# Reading a minibinder interface on a putative pre-16S rRNA nuclease

The starting design is a 69-residue minibinder with two helices at the interface. Its first helix lies along the target's loop from Asp21 to Leu23. Its second helix and the following loop cover the target's Ile25 to Pro29 and reach the helices bearing Glu105, Leu125 and Ala139. The target is a putative pre-16S rRNA nuclease from Acidobacteriota.

Target sequence: MNGRALGIDPGTVRIGLALSDPLGITAQPIEYLERVGSRRDLNNLSQCVREHEVRTVVIGLPLTLAGEEGAAARASREMAEGLARRLPGVRIELWDERLTTVQAERTMVAGKARRAKRRQRIDSLAAALILQSWLDAQAFERTESD

Starting binder: RRRRRRRRELAELFRNLKRQIASDDFDPYFIYLQLRALKRHPFPDPEDKRFARTAVRFLERQLRRRINQ

This is the structural model for those sequences.
Amino acid sequence: MNGRALGIDPGTVRIGLALSDPLGITAQPIEYLERVGSRRDLNNLSQCVREHEVRTVVIGLPLTLAGEEGAAARASREMAEGLARRLPGVRIELWDERLTTVQAERTMVAGKARRAKRRQRIDSLAAALILQSWLDAQAFERTESD
Amino acid sequence: RRRRRRRRELAELFRNLKRQIASDDFDPYFIYLQLRALKRHPFPDPEDKRFARTAVRFLERQLRRRINQ
Repeated sequence: MNGRALGIDPGTVRIGLALSDPLGITAQPIEYLERVGSRRDLNNLSQCVREHEVRTVVIGLPLTLAGEEGAAARASREMAEGLARRLPGVRIELWDERLTTVQAERTMVAGKARRAKRRQRIDSLAAALILQSWLDAQAFERTESD
Repeated sequence: RRRRRRRRELAELFRNLKRQIASDDFDPYFIYLQLRALKRHPFPDPEDKRFARTAVRFLERQLRRRINQ
């Protein structure tokens, strides 16, 4: 079964999005979605999943450094649950950003983003970092299973 | 055949990276992350591995030239 992975950084104003290449090696930032309300956001995300023939959705789980769930982490879980109900054939993963280099790389990206012109793909770089971390982990698991 | 499709998709990925390096909205850090992923990818097919290594070396040179402009 062919399919891509979609990375999601939920954000408070915008939902950052990234897509894997068909081989599952690299993450590409794509146009973000504006938040317009929970039900509509889930419908828009579900349409994006169908349009790109996505098999796996990877949603960032922003735990505190102490491992506690704040409002952002709870919002990620709610989004995952809503997508799972709408997309029964699609794998939905919450990805703990603390277990990877994503947090350190977010700091580096934030510094660069301040100098860059605003573009829709720039606003999705965090989603690309989340998805790239997950893709890298999947590649190592594939090798270990063989 | 699956091998032929894989080769086409890999070639397209490298063409896309080449276009990104040349683009007006060039982002060297993001390009670096993509090249790093390709360098570290455990290609099971030795032909894919060789192709990727050659293409990554070429694109790394293009990236360095673009940064130094």

All structures and binding effects here are model predictions, so experiments might show something different. Mutations are always in the binder, and each design is built on and compared with the incumbent, the best design so far.

## The second helix and its flanking loops

What does A37L do, given that Ala37 only grazes the target's Ile25, Thr26, Gln132 and Asp136?

Predicted affinity is lower. Leucine rests on target Ile25, but binder Leu38 loses that residue and binder Pro42 loses target Ala139. The larger side chain probably displaces its neighbours.

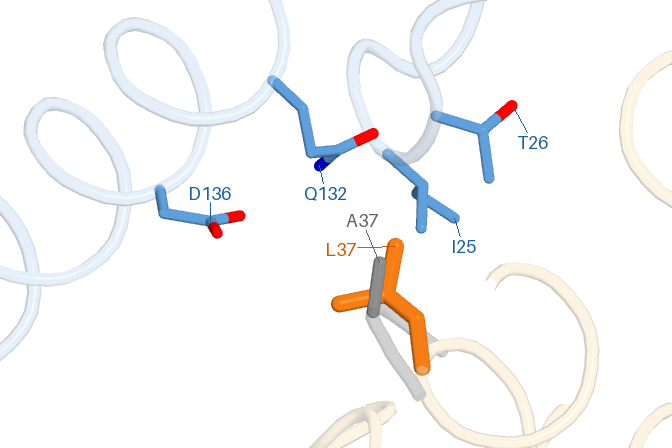
A37L beside target Ile25, Thr26, Gln132 and Asp136, with the old side chain gray, the new one orange and target residues blue. Each close-up shows one of several predicted models, with close polar atoms joined by dashes; a bond that most other predictions lack is treated as absent in the text.

Phe43, in the loop after the second helix, leans on target Ile25. How does F43Y fare?

It is expected to help, and Tyr43 joins the incumbent. The tyrosine touches Ile25 only lightly, so the contacts do not explain the gain.

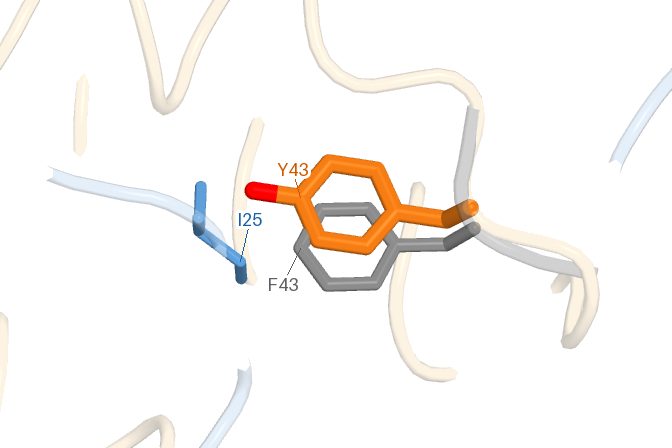
F43Y beside target Ile25.

Phe30 sits against the target's Pro29 and Leu125, while Leu33 skims its Leu129. What follows from F30L+L33F?

Predicted affinity is about the same, and the incumbent stays. The pose shifts: Leu30 keeps only Pro29, Phe33 settles on Leu129, and binder Pro42 leaves target Thr143. Gains and losses may cancel.

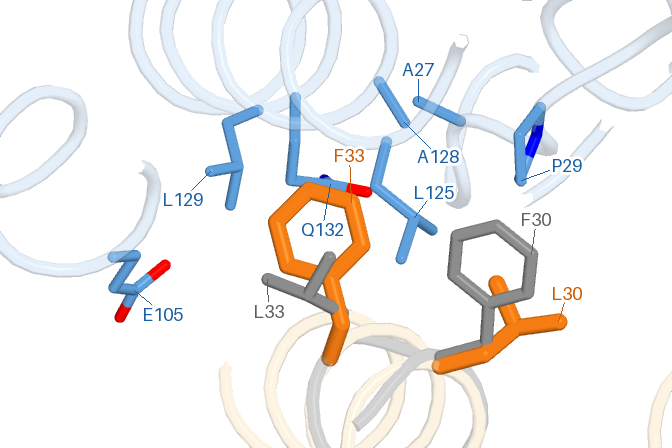
F30L+L33F with target Pro29, Leu125, Leu129 and nearby residues.

Asp25, in the loop between the helices, brushes target Arg119, and Ala37 lies lightly against target Ile25, Thr26 and Gln132. What about D25R+A37L?

This design is expected to be a far weaker binder. Leu37 meets Gln132, while Arg25 hovers near target Arg121 and Ile122. A37L was already unfavorable alone, and a positive charge beside the target's arginines may add repulsion.

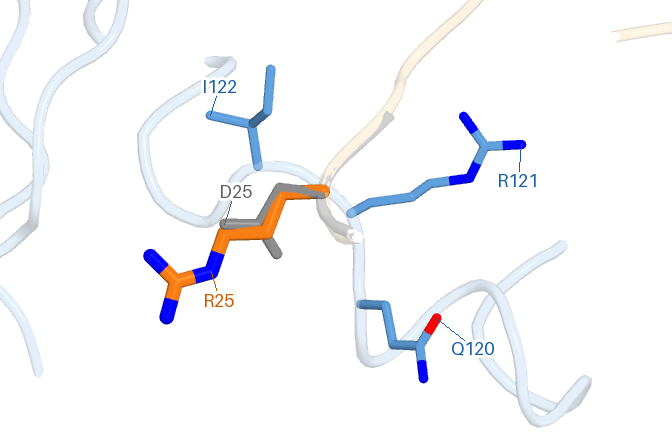
D25R near target Gln120, Arg121 and Ile122, with the old binder laid onto the new pose.

Leu38 covers target Ile25 and Thr26, and Leu33 makes slight contact with target Leu129. How does L33F+L38P compare?

Predicted affinity is lower. Phe33 reaches target Glu105, Leu129 and Gln132, and Pro38 keeps leucine's partners, but binder Gln34 slips off Thr26. Proline, which disrupts helical hydrogen bonding, is the likelier cause, though it is not tested alone.

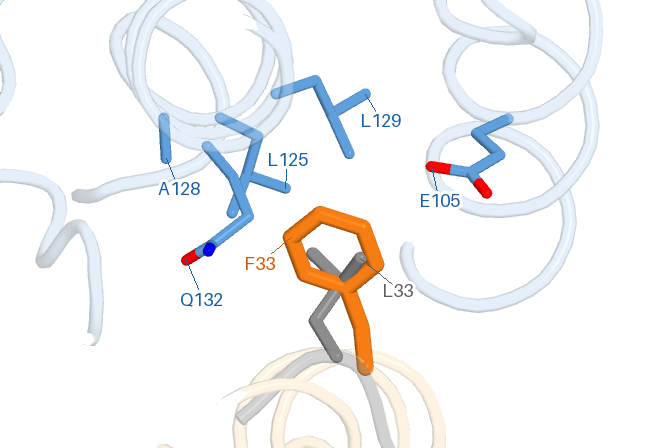
L33F among target Glu105, Leu125, Ala128, Leu129 and Gln132.

Tyr29 lies across the target's Glu105, Met108 and Val109, and Arg36 forms a salt bridge with Glu105. What is the effect of Y29H+R36L?

Predicted affinity hardly moves, and neither mutation is kept. His29 retains only Met108, and Leu36 has no steady partner. These lost contacts seem to contribute little.

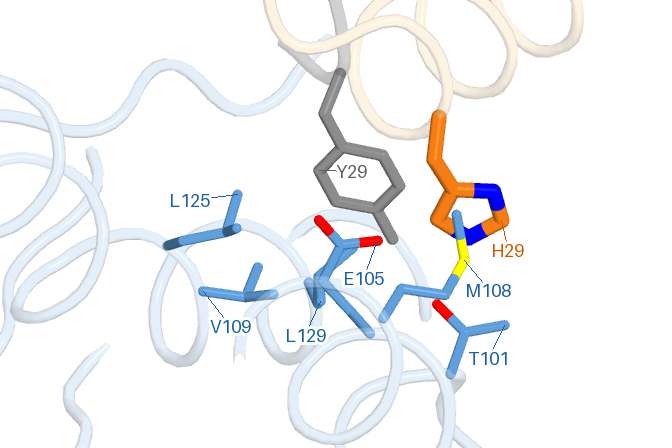
Y29H with target Glu105, Met108, Val109 and their neighbours.

With Asp25 just reaching target Arg119 and Tyr29 on that same helical patch, what does D25Y+Y29R do?

The design is expected to bind about as well as the incumbent, which stays. Tyr25 meets target Lys117, while Arg29 pairs with target Glu105 and touches Ile122. The new contacts may simply replace the old.

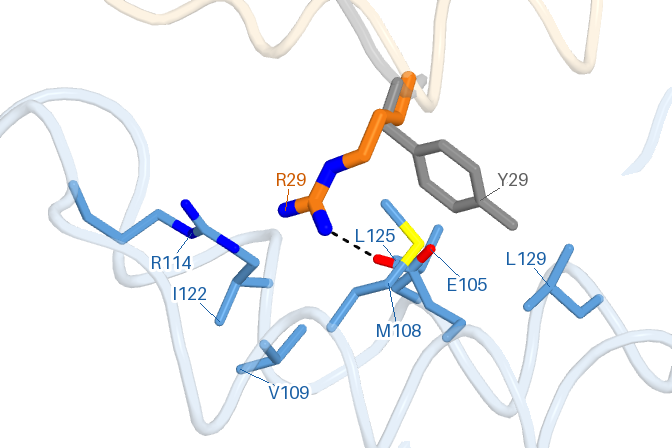
Y29R with target Glu105, Met108, Val109, Ile122 and surrounding residues.

## The first helix and the target's Leu23 loop

Glu9 rests against target Pro22 and Leu23. Does the charge reversal E9R matter?

Predicted affinity is essentially unchanged, so Glu9 stays. Arginine touches the same residues, suggesting that this nonpolar patch is indifferent to the sign of the charge.

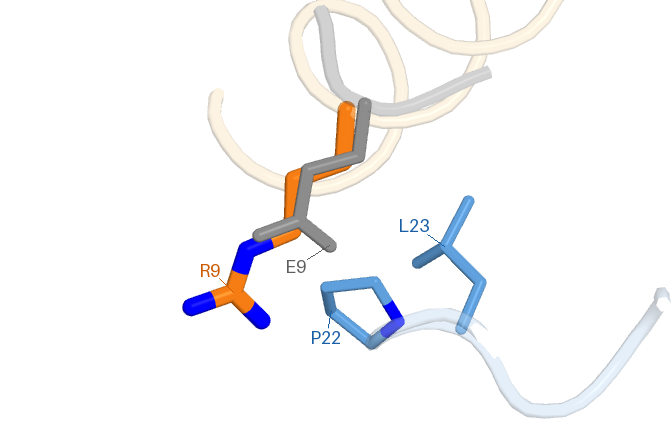
E9R beside target Pro22 and Leu23.

Arg6 glances off target Leu23, next to Glu9 on Pro22 and Leu23. What comes of R6Y+E9L?

The design is expected to be a stronger binder and becomes the incumbent. Tyr6 lies against Leu23, and Leu9 covers Pro22 and Leu23. Hydrophobic side chains probably bury this patch better than charged ones, though their separate shares are unknown.

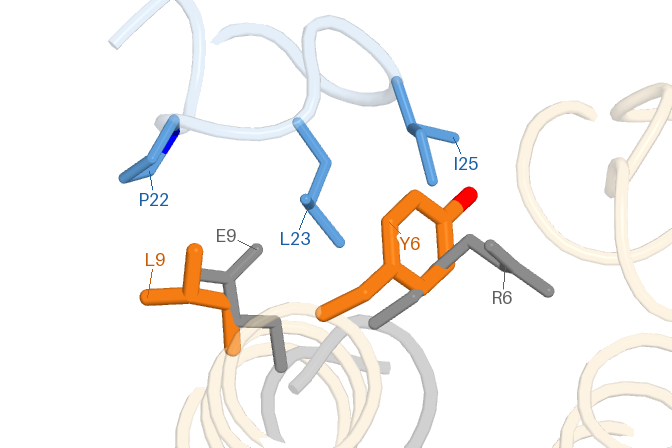
R6Y+E9L with target Pro22, Leu23 and Ile25.

## Around the target's Ile25 and Gln28

Gln20 hydrogen-bonds to target Gln28, and Tyr43 grazes target Ile25. How does Q20N+Y43K fare?

The pair is expected to hurt. Neither new residue holds a steady contact, although binder Asp25 gains a salt bridge to target Arg118 and Gln34 bonds to the backbone of target Ala27. Asparagine may be too short to reach Gln28, and lysine may be a poor substitute for the ring.

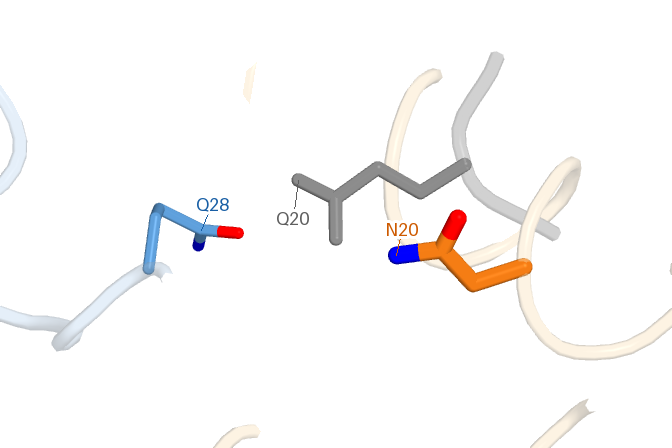
Q20N beside target Gln28.

Leu9 covers target Pro22 and Leu23, and Leu13 contacts target Asp21 and Ile25. What does L9F+L13K do?

Predicted affinity is lower. Phe9 now meets Asp21, Leu23 and Ile25, Lys13 moves to target Thr26, and binder Leu10 loses Leu23. A charge at position 13 plausibly unsettles this largely hydrophobic face.

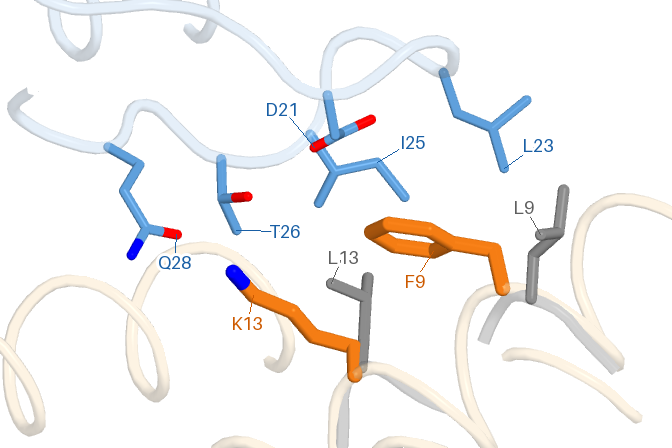
L9F+L13K with target Asp21, Leu23, Ile25, Thr26 and Gln28, the old binder laid onto the new pose.

In this incumbent, Tyr29 touches target Thr101, and His41 leans on target Ile25. What happens with Y29H+H41L?

Predicted affinity is far lower, and the binder cannot be placed reliably, so no new contacts can be read. Because Y29H was tolerated in an earlier pair, suspicion falls on losing His41, but this remains an inference.

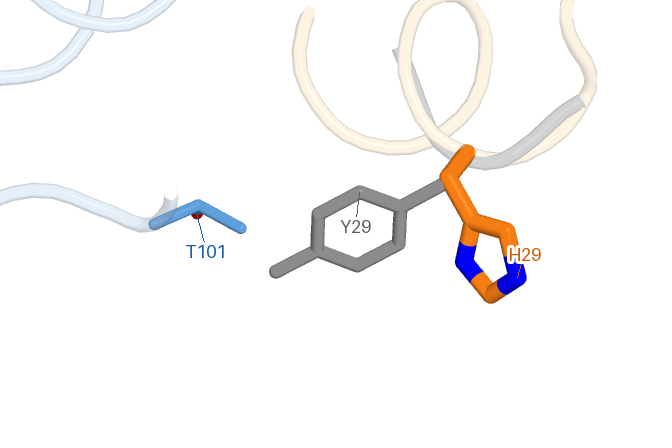
Y29H near target Thr101, with the variant laid onto the earlier design's pose.

Leu9 sits on target Pro22 and Leu23, and Phe30 on target Pro29, Leu125 and Ala128. How does L9F+F30M compare?

Expected binding is about level, and the incumbent stays. Phe9 keeps leucine's partners, Met30 keeps Leu125 and Ala128, and binder Tyr29 gains a hydrogen bond to target Glu105. Tolerance of Phe9 here points toward L13K as the earlier problem.

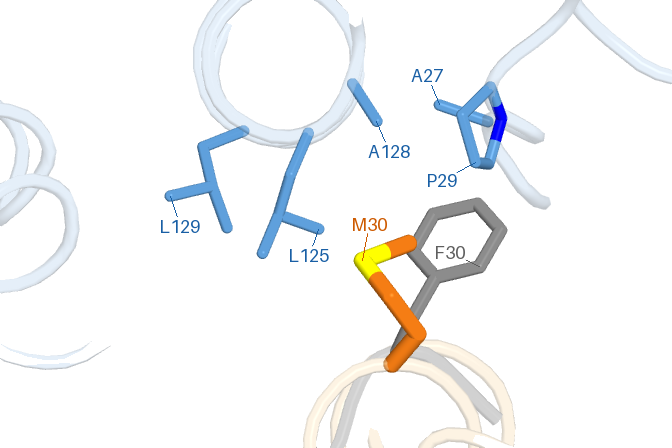
F30M with target Ala27, Pro29, Leu125, Ala128 and Leu129.

Leu38 lies over target Ile25 and Thr26, with Tyr43 at the edge of Ile25. What about L38W+Y43I?

A far weaker binder is expected. Trp38 only skims Thr26, and Ile43 has no lasting contact. Binder Gln34 trades target Gln28 for the Ala27 backbone, Pro42 loses target Thr143, and Arg40 gains a salt bridge to target Asp136. Tryptophan may be too bulky here, though losing Tyr43 could also matter.

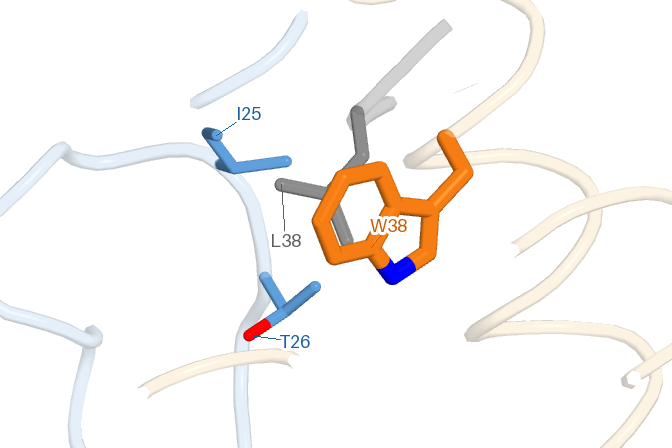
L38W beside target Ile25 and Thr26.

## The front of the second helix

Asp27, in the loop before this helix, brushes target Leu125, while Gln34 touches target Thr26 and hydrogen-bonds to Gln28. What does D27Q+Q34N do?

Predicted affinity is higher, and both mutations are carried forward. Gln27 rests against target Arg121, and Asn34 keeps Thr26 while bonding to the backbone of target Ala27. The shorter amide may suit that strand, but Gln34 made the same bond in unfavorable designs, so the bond alone is no explanation.

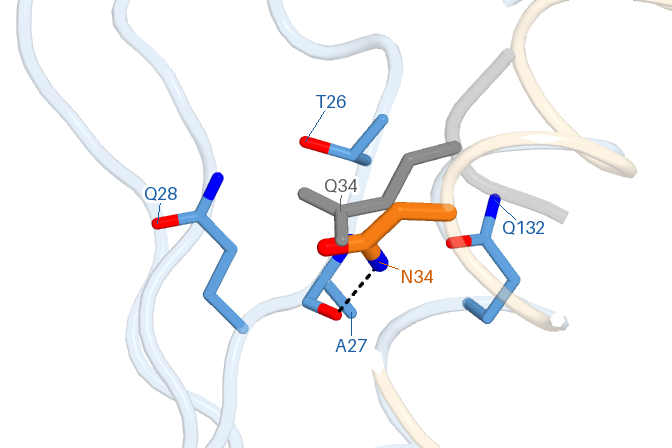
Q34N with target Thr26, Ala27, Gln28 and Gln132.

Tyr29 now contacts target Val109 and Lys112, bonding to the latter's backbone, and Phe30 touches target Pro29, Arg121, Leu125 and Ala128. How does Y29D+F30G fare?

It is expected to help and becomes the incumbent. Asp29 forms a salt bridge with Lys112 and touches Leu125, Gly30 makes only faint contact, and binder Leu33 settles on target Leu129. Removing both rings may let the helix seat differently while the acid meets a positive charge, but neither mutation is isolated.

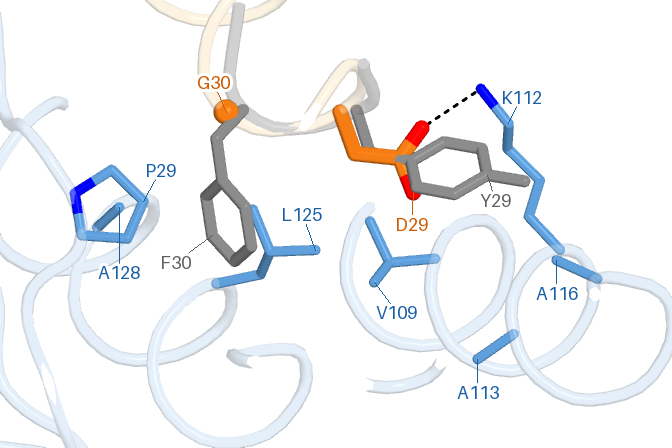
Y29D+F30G with target Pro29, Val109, Lys112, Leu125, Ala128 and nearby residues.

## What this target wants from a binder

The best design overall carries R6Y+E9L+D27Q+Y29D+F30G+Q34N+F43Y. Its predicted affinity is far higher than that of the start, and its interface is modelled with confidence.

Final binder: RRRRRYRRLLAELFRNLKRQIASDDFQPDGIYLNLRALKRHPYPDPEDKRFARTAVRFLERQLRRRINQ

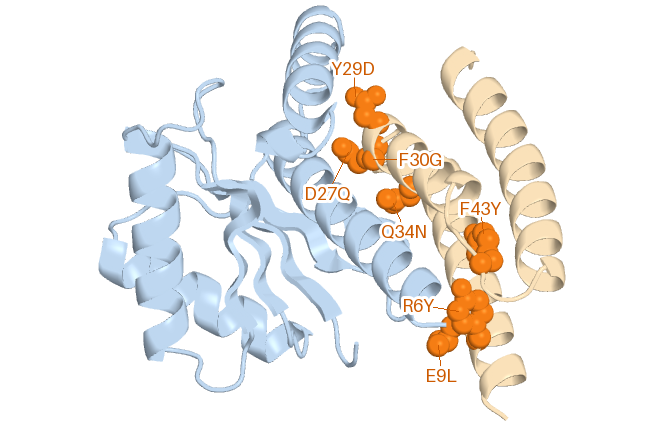
The final complex, with the target pale blue, the binder pale orange and side chains that differ from the start as orange spheres.

The predictions favor a hydrophobic face on the first helix, with Tyr6, Leu9 and Leu10 around target Leu23 and Leu13 beside target Asp21. At the target's Ile25 to Ala27, they favor binder Asn34, a small Ala37, Leu38 and His41, with tyrosine at position 43 and Gln20 retained. Binder Leu33 and Pro42 add contacts to the target's helices.

Complementary charges line the rim: binder Asp25 faces target Arg121, which binder Gln27 also touches, while Asp29 faces Lys112, Arg36 faces Glu105 and Arg40 faces Asp136. The Arg36 bridge appears dispensable, and positions 29 and 30 do not need aromatic rings.

The predictions argue most directly against leucine at position 37. On evidence from paired mutations, they also disfavor proline or tryptophan at 38, positive charge at 13 or 25, asparagine at 20, leucine at 41, and lysine or isoleucine at 43.